Shaping a nanobody against a helix-hairpin-helix protein

The target was a helix-hairpin-helix domain-containing protein from Selenomonadaceae, possibly just one domain of it, and the binder was a nanobody. Every structure and outcome here was computed, and none has been tested in the lab.

Target sequence: IRNHIINFVSRDAMNIKGIGEQNIKALIEAGYIKDIADIFVLKNHRDELIEKGIIGKEKNTDKVLAVIEESKNNEPQRLLTGFGISGIGKAAARELILHFGSIDALAEADLEAITEVRDIGEISSRAIYDYFRDKVNIDIINRLKAQGVNMVLEDTGIVSDILAGKTVVVTGTLPTLSRNDAKSLIEANGGKAAGSVSRKTDYVLAGEAAGSKLTKAQELGIPVIDEAEFLKMIGQ

Starting nanobody: QVQLVESGGGLVQAEGSLRLSCLVSGDSLSRYVAGWYRQAPGKQREFVARIYLAGNTYYADSVRGRFTISKDNSKKTLYLQMGSLQPEDTAVYYCRLWSYGSYWGQGTQVTVSS

Predicted starting complex, target first:
Amino acid sequence: IRNHIINFVSRDAMNIKGIGEQNIKALIEAGYIKDIADIFVLKNHRDELIEKGIIGKEKNTDKVLAVIEESKNNEPQRLLTGFGISGIGKAAARELILHFGSIDALAEADLEAITEVRDIGEISSRAIYDYFRDKVNIDIINRLKAQGVNMVLEDTGIVSDILAGKTVVVTGTLPTLSRNDAKSLIEANGGKAAGSVSRKTDYVLAGEAAGSKLTKAQELGIPVIDEAEFLKMIGQ
Amino acid sequence: QVQLVESGGGLVQAEGSLRLSCLVSGDSLSRYVAGWYRQAPGKQREFVARIYLAGNTYYADSVRGRFTISKDNSKKTLYLQMGSLQPEDTAVYYCRLWSYGSYWGQGTQVTVSS
């Protein structure tokens, strides 16, 4: 039980930071968690957890509870890794989820269908099949669903390809976007955000107090655009 | 290197039907989650439909019941059958393949007149 919960919160699974082995031991001993689904109802015990100091004081306890809530939006292969099925690590979980699209679809799959998944052997296929036919495990899954834990692989990443093949350097202080926001928008539209200006740079996105990068762009004849022009370029 | 080419777009009257195709070259279609996305003028690209390696499908709420995604792995072709088309379905439609990374087509225009 303890090892299953430690695996569930681990970096390769749900990556719930701020809750370590000692916290998990105390939560189990105090009767707050018996399985991985109980993690998502810890918020119902907030005041008791703070009073007993099981996770920490108020600030630290609230931080951990917030991380738990955010983890509900994790990709389902992280959740599958967290189930601790024998032979099913991060890579295998990814392959299974790519193949079936959701925890539910995997749970409904017959043994033959599971065995057809790339790099899933006969022993691992049996372990997966048996896992989803065990009433205890099905109860845990249903309770996770009731808490809103994501079980479906949805698309992530590139929003468009308007900037495909383009390298953009951000410099200076933009009116509304942070530097990180601008980099994220460049990448989401298929572009490459670079840290330095070179002959391969297609645009310099310049804000106020732009320094040597703006000067270098001017020396190399690289187009300089402001935030309004950038947003118009990507259709925002 | 994987390349995706959409076809089948065009002008169609409201309540009409259209079938989009996406031809995949450079790899097997069967290795990827495949999907259709669309981008209307002045809007962000949005999800339309996807099909997973096992063949099960998901749809955006706005198209569920009207659109059908399918694929033919032997022909390396992804399809989108669009029925009961409305002016709000007007957009450039893109196919996408993904697994660890992703590939996009260049898009095909669909215009639905009233």

Residues are numbered sequentially along each chain, without an antibody numbering scheme. The starting design sat across a target helix, running from Arg94 to Phe100, and a long loop that includes Leu153 to Asp161. In the binder's CDR2, Tyr52 lay against target Phe100, Gly101 and Leu153, while Leu53 and Ala54 made backbone hydrogen bonds with His99. Binder Tyr37, Arg96 and Trp98 gathered around the target's Asp155, and the tip of CDR3 reached its Arg94.

1. The first substitution was Y100E, in CDR3, where the tyrosine had rested on target Arg94 and hydrogen-bonded to Glu95. Predicted affinity rose, and this variant became the running best. Glu100 stayed against Arg94 but lacked the hydrogen bond. A negative charge may suit that positive neighbor, although no salt bridge appeared.

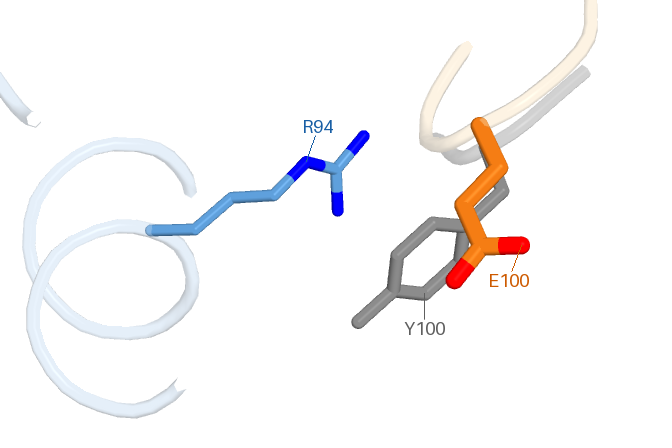
Y100E beside target Arg94, with the old side chain in gray, the new one in orange and the target in blue. Dashes in these pictures mark polar contacts in a single prediction; only those that persist from model to model count as bonds in the text.

2. Next came Y52R+S99I. Tyr52 had packed against target Phe100, Gly101 and Leu153 and hydrogen-bonded to the Leu153 backbone, while Ser99 only grazed Arg94 and Leu98. The variant scored far below the running best, with no reliable pose. A charged arginine plausibly fits this largely nonpolar patch poorly, though Ile99 could share the blame.

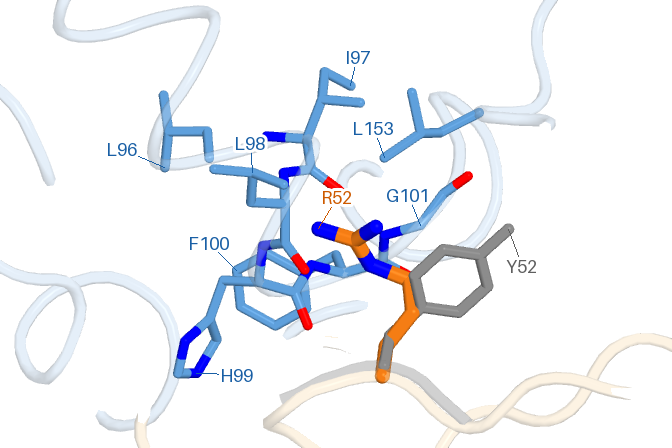
Y52R in an overlay with target Leu98, His99, Phe100, Gly101 and Leu153.

3. Y52F+G101H removed the hydroxyl from the same tyrosine and added a side chain at binder Gly101, which had no lasting target contact. The modelled interaction got much weaker, and the binder's placement became uncertain. Phenylalanine keeps the ring but cannot make the side-chain hydrogen bond to Leu153, so that bond may matter. Losing a flexible glycine from CDR3 is another possible cause.

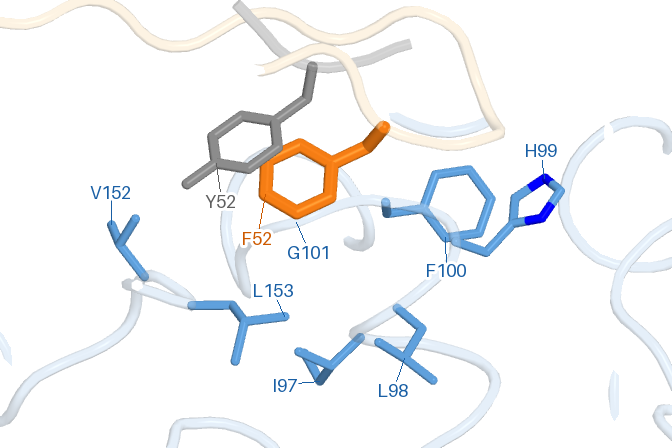
Y52F among target His99, Phe100, Gly101, Val152 and Leu153.

4. Y52L+S99W again replaced the ring beside target Phe100 and Leu153, along with the lightly touching serine. This was a far poorer predicted binder, without a dependable pose. Leucine, like arginine and phenylalanine, lacks tyrosine's pairing of ring and hydroxyl. That suggests both are useful, but position 52 was never changed alone.

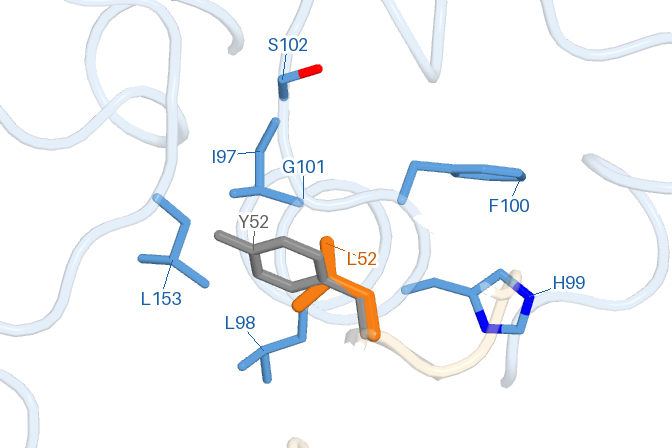
Y52L in an overlay with target His99, Phe100, Gly101 and Leu153.

5. R96Y+Y103W changed two CDR3 residues: Arg96 had formed a salt bridge with target Asp155, and Tyr103 had no consistent contact. The pair was predicted to strengthen binding and was carried forward. Tyr96 both hydrogen-bonded to Asp155 and packed against it, while Trp103 stayed off the target. A ring that covers the aspartate and still gives it a polar partner may explain the gain, though an indirect effect of Trp103 is possible.

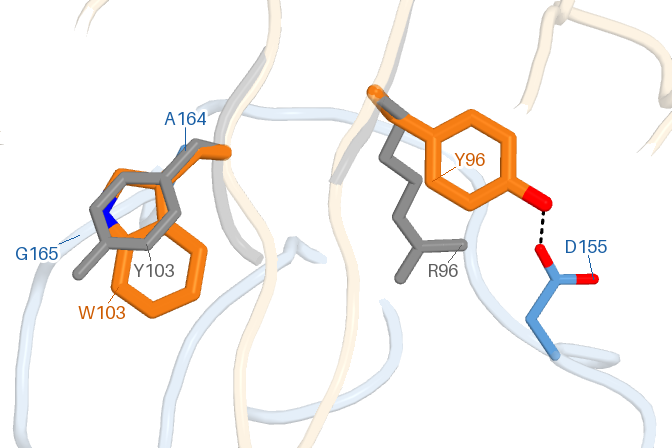
R96Y+Y103W in an overlay with target Asp155, Ala164 and Gly165.

6. W98E+E100Y followed. In the new running best, Trp98 lay across target Leu153, Glu154, Asp155 and Ile158, and Glu100 now formed a salt bridge with Lys192. Predicted affinity fell sharply, and no convincing pose remained. Glu98 would trade a broad ring for a negative charge near two acidic residues, and Tyr100 would give up the salt bridge. Either could have hurt.

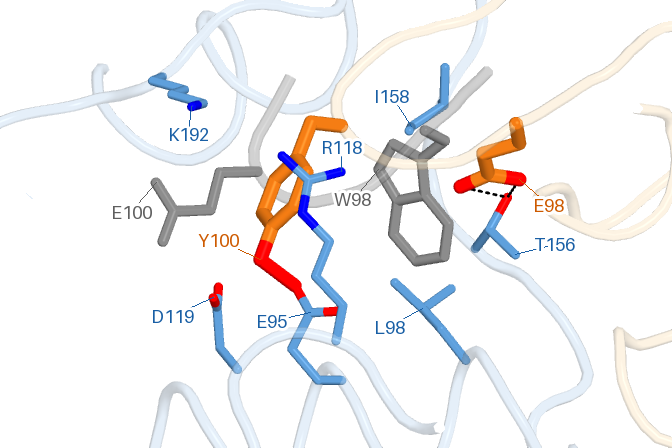
W98E+E100Y near target Leu98, Arg118, Ile158 and Lys192.

7. Y96L+S102E replaced the tyrosine on target Asp155 and a serine that touched Gly190 and hydrogen-bonded to its backbone. The variant scored far below the running best and could not be placed with confidence. Unlike arginine or tyrosine, leucine offers Asp155 no polar partner, which is a likely cost. The larger, charged Glu102 may have added to it.

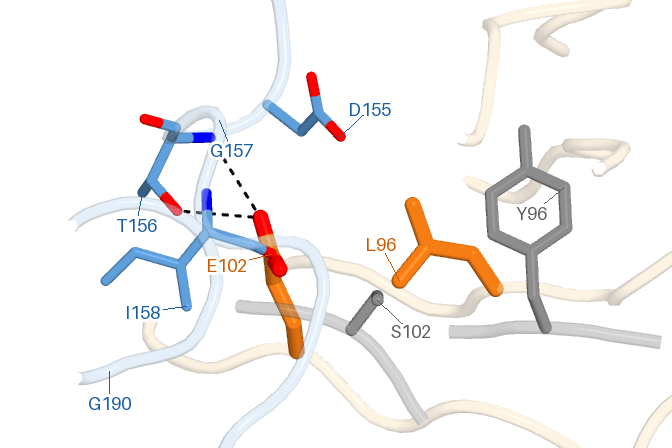
Y96L+S102E with target Asp155, Ile158 and Gly190.

8. L53F was tried alone, at a CDR2 leucine that packed on target His99 and shared a backbone hydrogen bond with it. The modelled interaction got weaker. Phe53 touched both Leu98 and His99, and its backbone bond moved to Leu98. Binder Trp98 also gained contact with target Leu98 but lost Asp155, so the larger ring may have shifted the binder at the expense of its hold on the loop.

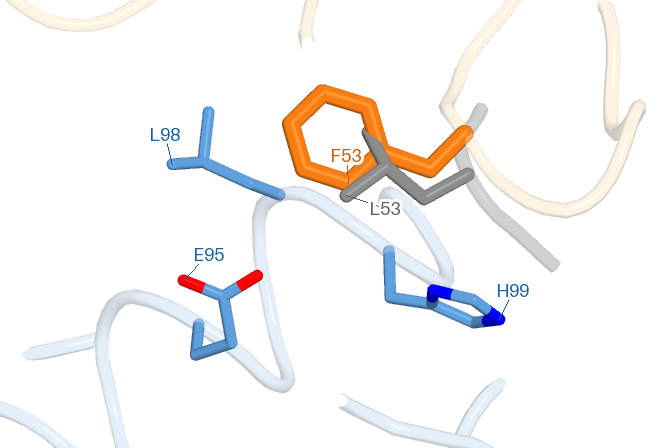
L53F beside target Glu95, Leu98 and His99.

9. L53Y+E100G altered the leucine on target His99 and the glutamate paired with Lys192. The combination was predicted to weaken binding greatly, leaving no trustworthy pose. Another ring at 53 may have been awkward, as phenylalanine seemed to be, and glycine could not keep the salt bridge. Their effects cannot be separated.

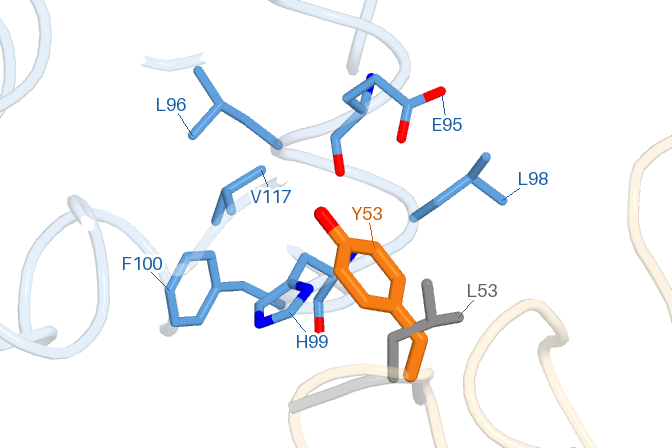
L53Y in an overlay with target Glu95, Leu98, His99 and Phe100.

10. In R50S+G101Y, the CDR2 arginine had packed on target Glu154 and formed a salt bridge with Asp155, while binder Gly101 only brushed Gly191 and Lys192. Predicted affinity fell steeply. Neither new residue held a contact, and Trp98 came off Asp155. Binder Tyr52 and Tyr58 picked up contacts around the target helix, but these apparently could not make up for losing a positive charge beside the acidic loop. Tyr101 may also have disturbed CDR3.

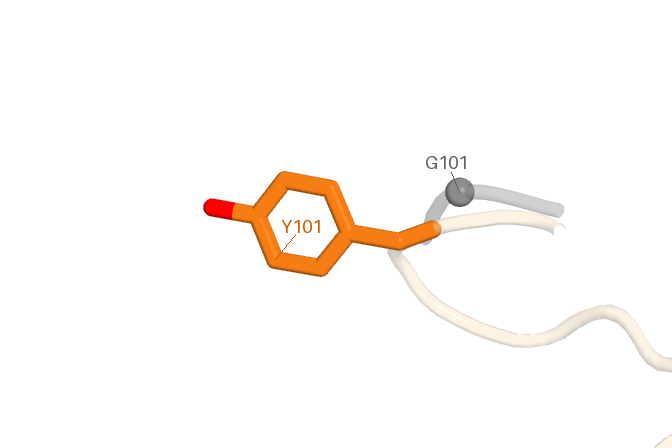
G101Y in an overlay, with no target residue near enough to draw.

11. Y96I+E100L put aliphatic side chains in place of the partners of target Asp155 and Lys192. The result was a much poorer predicted binder with no settled pose. Neither isoleucine nor leucine can hydrogen-bond or pair charges through its side chain, so both target residues probably went unsatisfied.

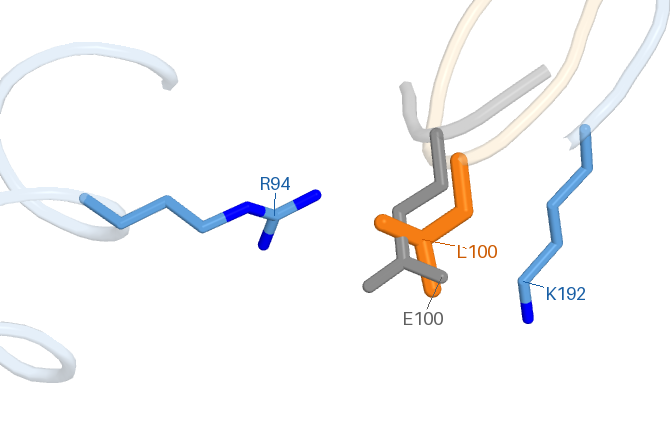
E100L in an overlay with target Arg94 and Lys192.

12. L53K+N56S changed the leucine on target His99 and an asparagine that skimmed His99, Phe100 and Ala105. The variant scored about level with the running best, which was kept. Lys53 packed on Leu98 and His99, bonded backbone to backbone with Leu98 and formed a salt bridge with Glu95. Ser56 hydrogen-bonded to the Phe100 backbone. Flexible lysine seemed to be accommodated, but the contacts do not explain why these extra bonds brought no gain.

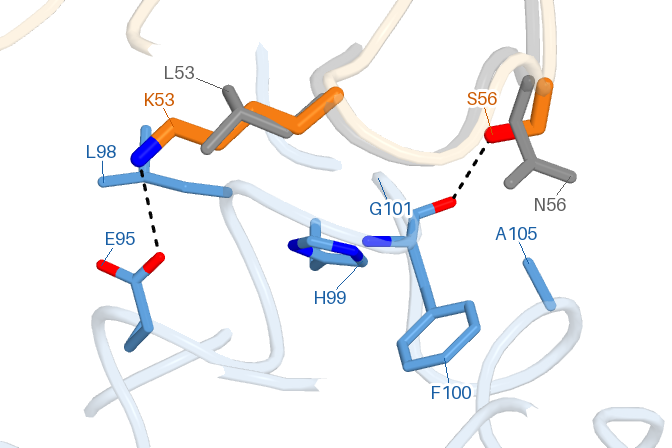
L53K+N56S with target Glu95, Leu98, His99, Phe100 and Ala105.

13. L53T put a smaller, polar residue in place of the leucine on target His99. Predicted affinity fell a long way, and the pose became unreliable. Threonine is short and branches next to the backbone, so it may lack the reach along the helix that leucine, lysine and phenylalanine had.

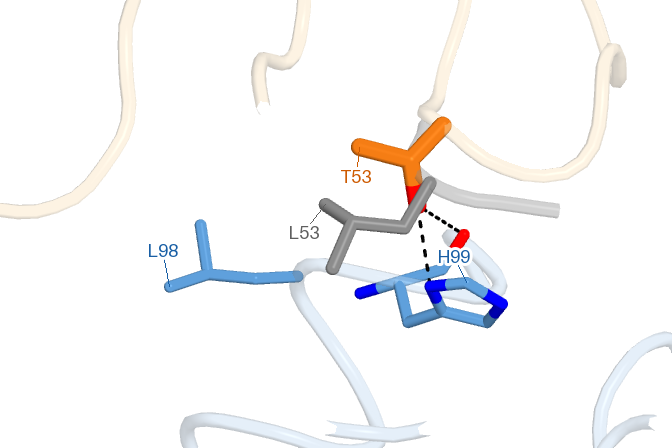
L53T next to target Leu98 and His99.

14. A54G+Y58W made two changes in CDR2. Ala54 had packed on target His99 and Phe100 and shared a backbone hydrogen bond with His99, and Tyr58 had only light contact with Glu154. The modelled interaction got much stronger, making this the running best. Gly54 kept the backbone bond, Trp58 packed on Val152, and binder Asn56 gained a hydrogen bond to the Phe100 backbone, while Leu53 let go of His99. Glycine may have let CDR2 resettle as tryptophan added nonpolar contact, but neither was tested alone.

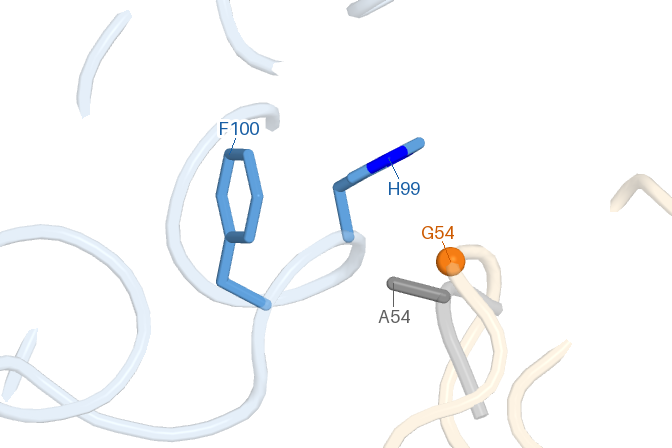
A54G beside target His99 and Phe100.

15. W98F shrank the CDR3 ring that lay on target Leu153, Asp155 and Ile158. Predicted affinity was essentially unchanged, and Trp98 stayed. Phe98 kept the contacts with Leu153 and Asp155 but lost Ile158, suggesting that a smaller aromatic ring does most of the job.

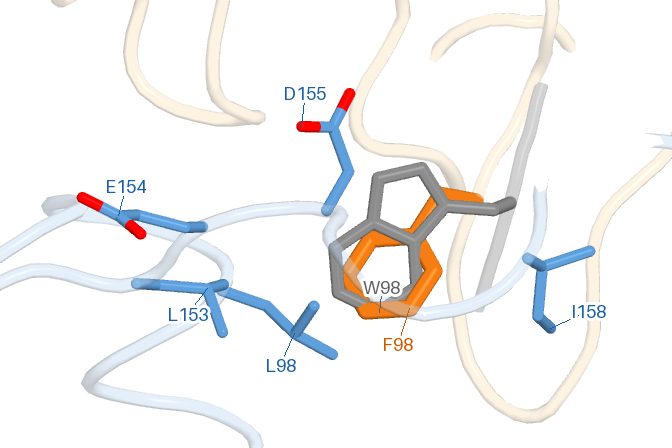
W98F with target Leu153, Glu154, Asp155 and Ile158.

The best design overall was variant 14, carrying A54G+Y58W+R96Y+Y100E+Y103W. It was a far better predicted binder than the start, with a confidently modelled interface.

Final nanobody: QVQLVESGGGLVQAEGSLRLSCLVSGDSLSRYVAGWYRQAPGKQREFVARIYLGGNTWYADSVRGRFTISKDNSKKTLYLQMGSLQPEDTAVYYCYLWSEGSWWGQGTQVTVSS

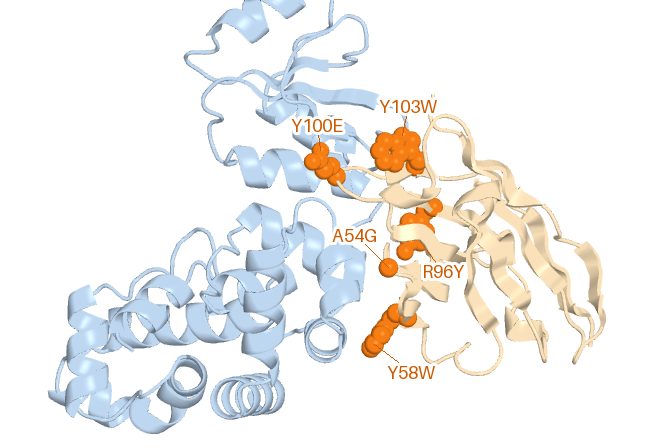
The final complex, with the target in pale blue, the binder in pale orange and side chains that differ from the start as orange spheres.

On the target loop, the predictions favor surrounding Asp155 with polar partners: binder Tyr37 and Tyr96 for hydrogen bonds and Arg50 for a salt bridge. Large rings suit the nearby nonpolar residues, with Trp58 on Val152, tryptophan or phenylalanine at 98 on Leu153, and framework Trp104 on Ile158. At the target helix, they favor Tyr52 against Phe100 with its hydroxyl reaching the Leu153 backbone, and hydrogen bonds from Leu53, Gly54 and Asn56 to the backbone of Leu98, His99 and Phe100. Glutamate was preferred to tyrosine at binder position 100, although it was not among the final design's contacts.

The predictions argue most directly against threonine or phenylalanine at 53. On the less certain evidence of paired substitutions, they also disfavor replacing Tyr52, Arg50 or the binder's Gly101, putting an aliphatic residue at 96, or placing an acid at 98 beside the already acidic loop.